# Reading a nanobody interface on a HAD hydrolase

The target is a HAD superfamily hydrolase from Ligilactobacillus, possibly one domain of a larger protein. The site brings its N-terminus together with strands, helices and loops from its C-terminal region.

Target sequence: MNNLKLMLFDMDGVVFDSETLYFNANRNVAKKLNMSGFNLDYYQQFIGGGDGMMVEQMTQDYGSRDLIEEFMELSRQEVYSLVEMGQLAVKPGVRELVTALREHEIPAIIASSNNLSEVNFFMEHTQTTKLFDDIVTADDVEKTKPAPDIFLKAWQKGGQPNKEHTLILEDSLNGVKAANNAQIPVVMIPDYIQPNDYVKRHTVQVLENMYVLKKFLQI

Starting nanobody: QVQLQESGGGLVQAGGSLRLSCAASGRISSFATMGWYRQAPGKEREFVATILVDIVSYYADSVKGRFTISRDNAKNTVYLQMNSLKPEDTAVYYCAARPPSDSAPGVGPSDMDYWGQGTQVTVSS

Predicted complex (target, then binder):
């Protein structure tokens, strides 16, 4: 028996392969600015940590705040350029899962920590604009994850079915905490960050990918 | 810490119905997998049904279409509605629970951490 009535999707690392995109943009800019030592191992320390930590640590490592501020600005421009060149990928199994949800009349809503303009830009360049039934963005809420606000807003847009019949997909610790704070069940599908003990105890399941999830849901 | 208490077992004629209940007490996650297992005399304990939250349920092939698992998370209670009972369903039925895990969902008895005392179901021909 499947009682699922609503699915809420985190965007980065769940719908889109965003971390690969962000690393490639940063690597290209680092090369242009002659910033040696910027590789994937170095970049990985910043995943999940936010821009402020990245700027502070890189300023210390490279010795120039002005350089790092230029790096960040050019990296934002490079992200848009790479997306325009078709280098943002939809994560495997997402299209199949969302299609199956639609066939079972289960709404799929994106809840993204990004602003609306960035979400729209990603969706337009991946032909996913019509894939999801609705979108909630950082612009719609005052508090960011681990606050539950983004998921509660998406749940409201989804018709407020029983929370126990709603499922959140996440790849991050703060996202899992946000789902727990919303009192909505969450599945983690890891991207770059592996589950810790907290995640293992506070999710319905950790699943390898969307295909395994589709089988798990029996859809 | 976690205690599981089954009820609702008994004697029933073939073709009849029973409803088993399992009340959980103590600290059990609402995300725990809960389920029912059974053991006939001289046989190994076997999987009957599991439920995750109140979203997804799994059944052994031998009970599909006849048995229904459901869960009331507010009461920390899981139920097994058993219809069209057969003599082969005669067994001690155990409630079990497993905390959330990062491994693929296992449904065998060795994958479960907490067990109830069991309730006898006897189906006469």
């Amino acid at each position: 028996m499947n009682n699922l009535k609503l699915m809420l999707f985190d965007m980065d690392g769940v719908v889109f392969d965003s971390e690969t995109l962000y690393f490639n943009a940063n690597r290209n800019v680092a090369k242009k600015l002659n910033m040696s030592g910027f590789n994937l191992d170095y970049y990985q320390q910043f995943i999940g940590g936010g821009d402020g930590m990245m700027v502070e640590q890189m300023t210390q490592d490279y010795g120039s705040r002005d350089l790092i501020e230029e790096f960040m600005e050019l990296s934002r421009q490079e992200v848009y350029s790479l997306v325009e060149m078709g280098q943002l990928a939809v994560k495997p199994g997402v299209r199949e899962l969302v299609t199956a949800l639609r066939e079972h009349e289960i709404p799929a809503i994106i809840a993204s920590s990004n602003n609306l303009s960035e979400v729209n830009f990603f969706m337009e360049h991946t032909q996913t604009t019509k894939l999801f039934d609705d979108i909630v963005t950082a612009d719609d809420v005052e508090k960011t994850k681990p606050a539950p606000d983004i998921f509660l807003k998406a749940w409201q847009k989804g018709g407020q079915p029983n929370k126990e019949h709603t499922l959140i997909l996440e790849d991050s610790l703060n996202g899992v905490k946000a789902a727990n704070n919303a009192q909505i069940p969450v599945v983690m599908i890891p991207d770059y960050i592996q589950p810790n003990d907290y995640v293992k105890r506070h999710t319905v399941q950790v699943l390898e990918n969307m295909y395994v999830l589709k089988k798990f849901l029996q859809i | 810490q976690v205690q599981l208490q089954e009820s609702g077992g008994g004697l029933v004629q073939a073709g009849g119905s029973l409803r088993l209940s399992c009340a959980a007490s103590g600290r059990i996650s609402s995300f725990a997998t809960m389920g029912w297992y059974r053991q006939a005399p001289g046989k190994e304990r076997e999987f009957v049904a599991t439920i995750l939250v109140d979203i997804v349920s799994y059944y052994a092939d031998s009970v599909k279409g006849r048995f229904t698992i459901s869960r009331d998370n507010a009461k920390n209670t899981v139920y097994l509605q058993m219809n069209s009972l057969k003599p082969e369903d005669t067994a001690v039925y155990y409630c079990a629970a497993r905390p959330p895990s990062d491994s693929a969902p296992g449904v065998g008895p060795s994958d479960m951490d907490y067990w109830g005392q069991g309730t006898q179901v006897t189906v006469s021909s």

The structures and binding outcomes here may be plausible, but all are computed, not measured. Numbering is sequential along each chain rather than following an antibody scheme. Every mutation is in the nanobody, and each trial modifies the incumbent, the best design so far.

## Across the three CDR loops

Trial 1. What does I55W/S57G/P100L do in CDR2 and CDR3?

Prediction: The model finds binding much less likely. Originally, binder I55 rests against target L4 and L167 and shares a backbone hydrogen bond with N3. Binder S57 hydrogen-bonds to target M1 and Q218, while binder P100 touches target R201. The mutant cannot be placed reliably. Tryptophan may be too bulky or glycine too flexible, but their effects cannot be separated.

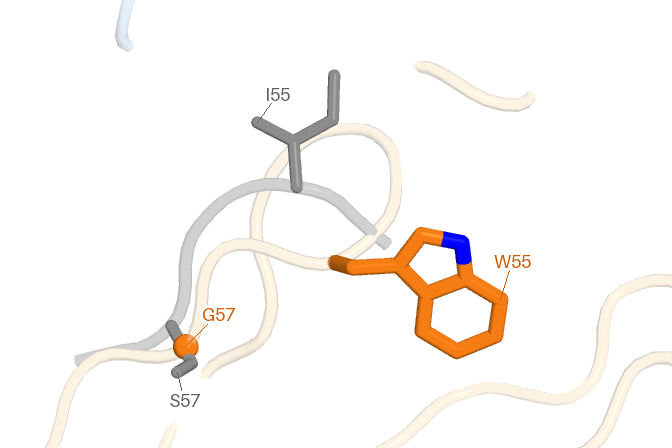
I55W and S57G, with the old binder overlaid on the new pose; close-ups show old side chains gray, new ones orange and target residues blue, though none is near enough here. Only one of the repeated predictions is pictured each time, with dashes for its possible hydrogen bonds; only those that persist from model to model count as bonds in the text.

Trial 2. How does F31R in CDR1 fare with D54E in CDR2?

Prediction: Binding becomes far less likely, by the model. Binder F31 normally lies against target P185, H202, T203 and V204, and binder D54 hydrogen-bonds to target N3 and H165. No dependable pose remains. A charge may suit the phenylalanine's patch poorly, and glutamate, though still acidic, is longer than aspartate.

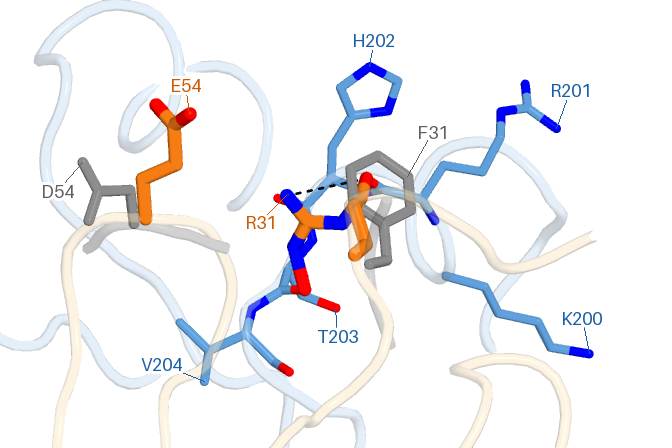
F31R and D54E near target K200 to V204, with the old binder overlaid on the new pose.

Trial 3. What about F31N/S57I/D102R, one mutation in each loop?

Prediction: This variant is much less likely to bind in the model. It removes the ring at 31, the hydroxyl that bonds to target M1, and the acid that forms a salt bridge with target K200. Any of these could matter, and the new contacts are too uncertain to interpret.

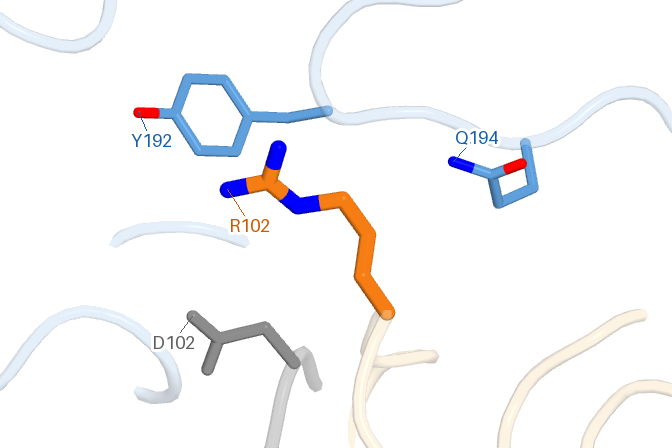
D102R near target Y192 and Q194, with the old binder overlaid on the new pose.

Trial 4. What follows from V53K/V56S in CDR2?

Prediction: The modelled likelihood of binding falls sharply. Binder V53 originally meets target P185 and V204, and binder V56 meets target L217 and Q218. The mutant finds no convincing placement, perhaps because polar side chains replace hydrophobic packing.

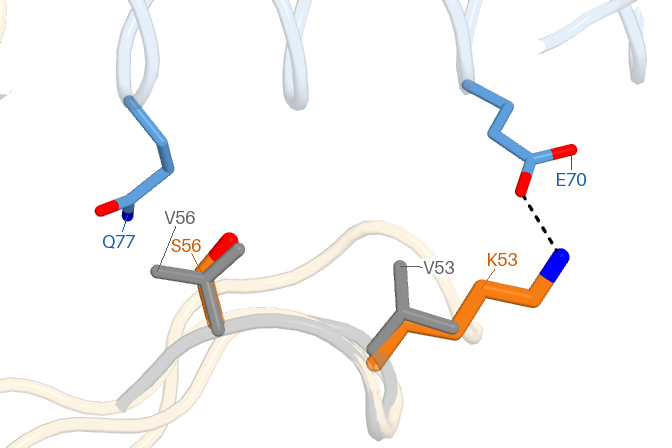
V53K and V56S near target E70 and Q77, with the old binder overlaid on the new pose.

Trial 5. How does L52M/D54Q/A104Y, in CDR2 and CDR3, compare?

Prediction: By the model, it is far less likely to bind. In the incumbent, L52 sits against target V204 and F216, D54 bonds to target H165, and A104 only grazes target Q205. With no trustworthy new pose, the contacts cannot identify the costly mutation.

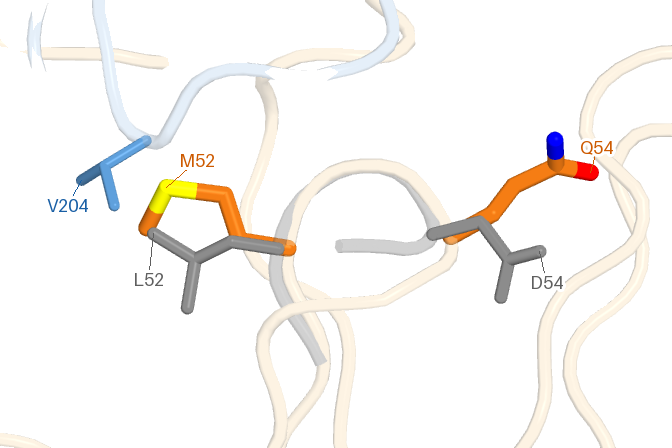
L52M and D54Q near target V204, with the old binder overlaid on the new pose.

Trial 6. What happens with F31Q/D54K/A104Q?

Prediction: The model rates binding much less likely and settles on no clear pose. Glutamine may replace F31's aromatic packing poorly, while lysine reverses the charge beside target H165. The role of peripheral position 104 is unclear. The starting design remains the incumbent.

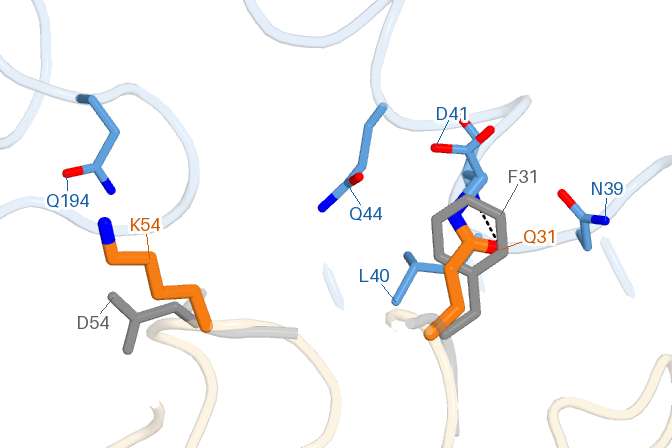
F31Q and D54K near target N39, L40, D41, Q44 and Q194, with the old binder overlaid on the new pose.

## CDR2 at the target's termini, and CDR3 alongside

Trial 7. What does V56I/S57L do in CDR2?

Prediction: The nanobody is more likely to bind, by the model, and becomes the incumbent. Binder I56 contacts target F216, where valine met L217 and Q218. Binder L57 lacks serine's side-chain bond but retains the backbone bonds to target M1 and Q218, suggesting the hydroxyl is dispensable. Binder I55 also gains contact with target H165. Both mutations carry forward and share the credit.

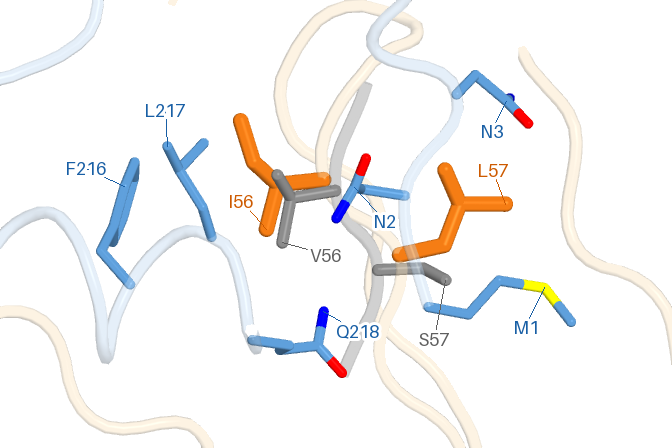
V56I and S57L beside target M1 to N3 and F216 to Q218.

Trial 8. How does I56L/Y58V/D102F fare across CDR2 and CDR3?

Prediction: Modelled binding is less likely. Binder L56 keeps target F216 and adds Q218, but V58 loses tyrosine's hydrogen bond to the F216 backbone and scarcely reaches Q218. Binder F102 touches target P195, K200 and V206 without the salt bridge. Binder L57's bond to Q218 and I55's contact with target E164 also disappear. The added packing apparently cannot repay these losses.

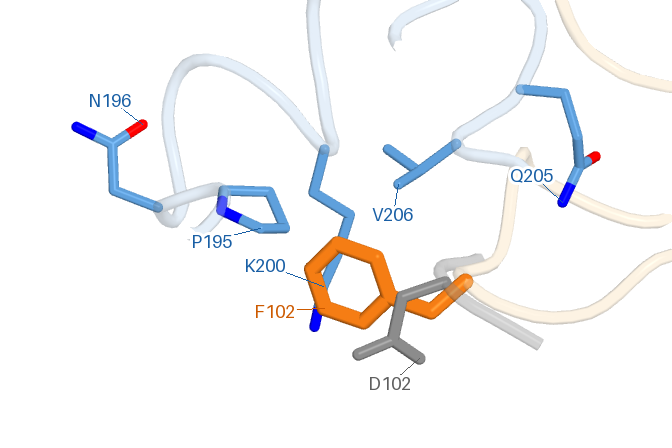
D102F among target P195, N196, K200, Q205 and V206.

Trial 9. What is the effect of D54Y/L57I in CDR2?

Prediction: The model makes binding far less likely. Binder I57 preserves leucine's backbone bonds. Binder Y54 keeps its backbone bond to target N3 and replaces a close approach of like charges with packing against target E164, but loses the hydrogen bond to target H165. Binder F31 also leaves target P185. The missing H165 bond or tyrosine's bulk may be responsible.

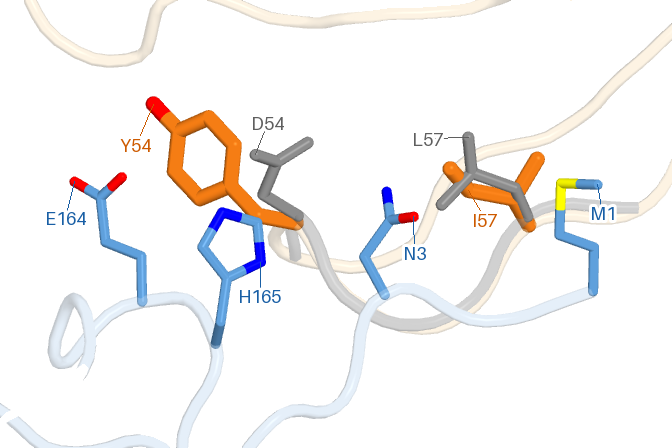
D54Y and L57I beside target M1, N3, E164 and H165.

Trial 10. Where does Y58N/D102P/P105E leave the design?

Prediction: It is less likely to bind, according to the model. Binder N58 hydrogen-bonds to target Q218 instead of F216, while binder L57 loses its Q218 bond. In CDR3, P102 cannot form the salt bridge to target K200, and E105 gives up proline's contacts with target Q205 and F216. The cost may be spread across both loops.

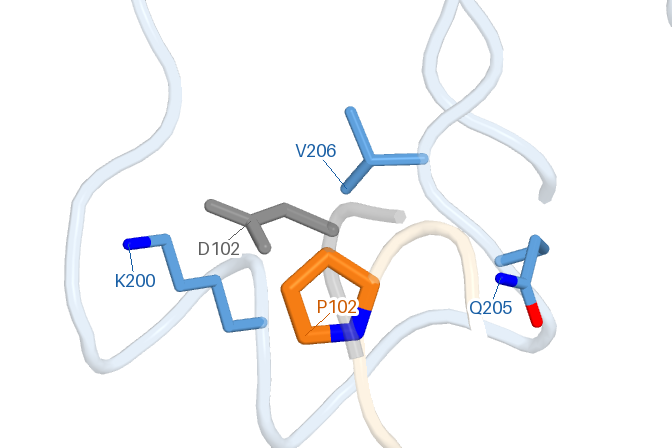
D102P beside target K200, Q205 and V206.

Trial 11. What about I56P/Y58N in CDR2?

Prediction: Binding is much less likely in the model, with no reliable pose. Both replaced residues engage target F216 in the incumbent. Since N58 still allows a pose in trial 10, proline is the stronger suspect: its ring may distort the backbone between binder I55 and L57, which bond to the target's N-terminus.

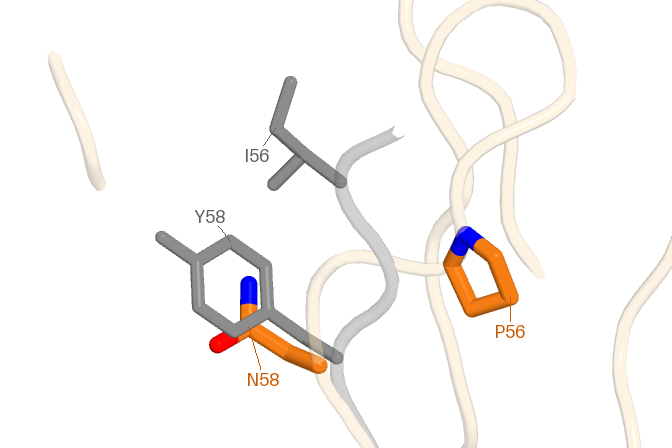
I56P and Y58N, with the old binder overlaid on the new pose and no target residue near enough to draw.

## The target's C-terminal helices and strand

Trial 12. How does F31N/I56M, in CDR1 and CDR2, compare?

Prediction: The model judges it far less likely to bind. The incumbent's F31 covers the patch around target H202, and its I56 meets target F216; the mutant's placement is uncertain. Every replacement of F31 has fared badly, suggesting that the ring matters, although none is tested alone.

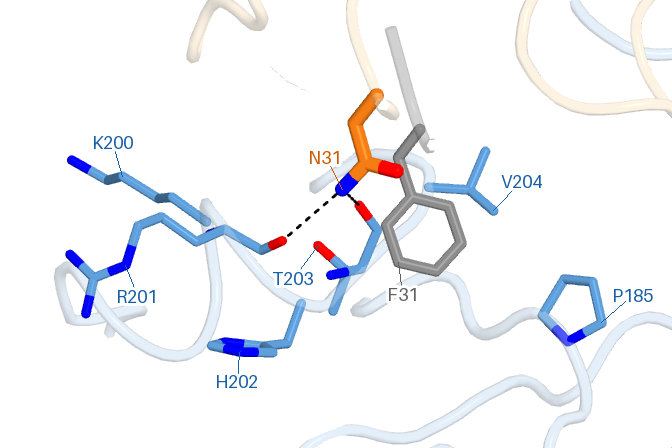
F31N beside target P185 and K200 to V204.

Trial 13. What does Y58N/D102R do in CDR2 and CDR3?

Prediction: It makes binding less likely, by the model. Binder N58 again trades the bond to target F216 for one to Q218. Binder R102 touches target P195, K200 and V206 and makes a backbone bond to Q205, but puts a positive charge beside K200. Binder P105 loses contact with Q205. Repulsion in place of a salt bridge plausibly contributes. The trial 7 design remains the incumbent.

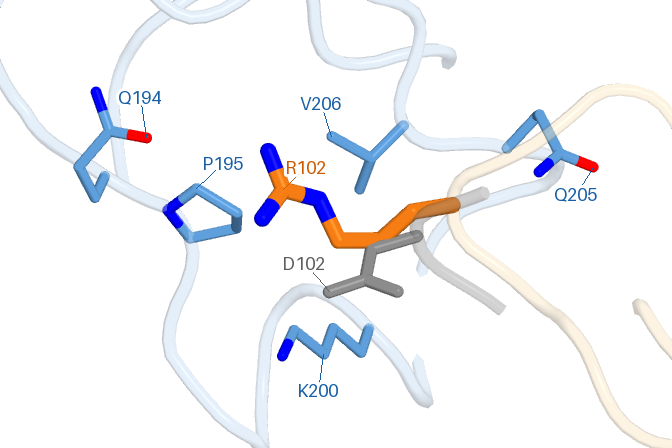
D102R among target Q194, P195, K200, Q205 and V206.

Trial 14. What follows from S30I/L52F/L57I in CDR1 and CDR2?

Prediction: The model finds this design more likely to bind, making it the incumbent. Position 30 has no lasting target contact before or after, and I57 retains the backbone bonds. Binder F52 keeps target V204 and F216 and adds Q205. Binder Y58 gains packing with F216, and binder P105 with target L207, although binder F31 loses target P185 and binder S101 its bond to Q205. The larger ring at 52 may explain the gain, but is not isolated. Tolerance of I57 here also points toward D54Y as the problem in trial 9.

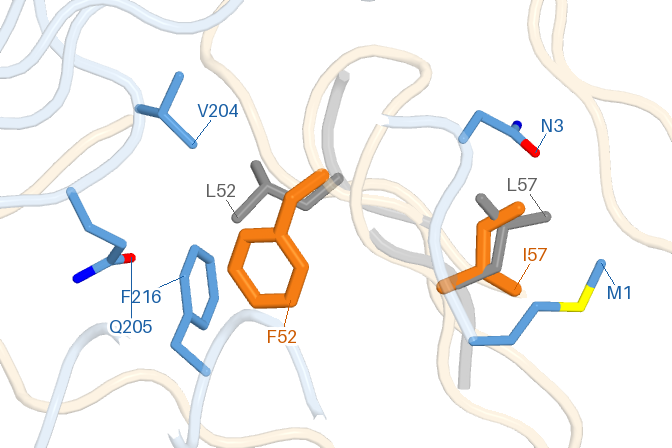
L52F and L57I beside target M1, N3, V204, Q205 and F216.

## The whole interface

The best design comes from trial 14 and carries S30I/L52F/V56I/S57I. By the model it is far more likely to bind than the start, with moderate confidence in the interface.

Final nanobody: QVQLQESGGGLVQAGGSLRLSCAASGRISIFATMGWYRQAPGKEREFVATIFVDIIIYYADSVKGRFTISRDNAKNTVYLQMNSLKPEDTAVYYCAARPPSDSAPGVGPSDMDYWGQGTQVTVSS

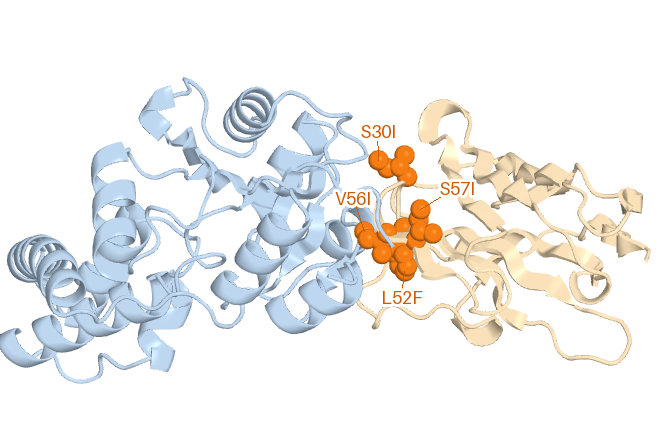
The final complex, with the target pale blue, the binder pale orange and side chains that differ from the start as orange spheres.

The predictions favor a largely hydrophobic binder surface: F31 and F52 around target V204, V53 and I55 near target P185, and I56 against target F216. Position 57 bonds to the target's termini through its backbone and accepts leucine or isoleucine. In CDR3, P100 and P105 supply compact packing.

They also favor specific polar partners: binder D54 for target H165, binder Y58 for the backbone of target F216, and acidic binder D102 for target K200.

Because mutations always come in groups, the cautions are inferences. The predictions argue against polar replacements at 31 or 53, tryptophan at 55, serine or proline at 56, and giving up D54, Y58 or D102, even when the substitute touches more of the target.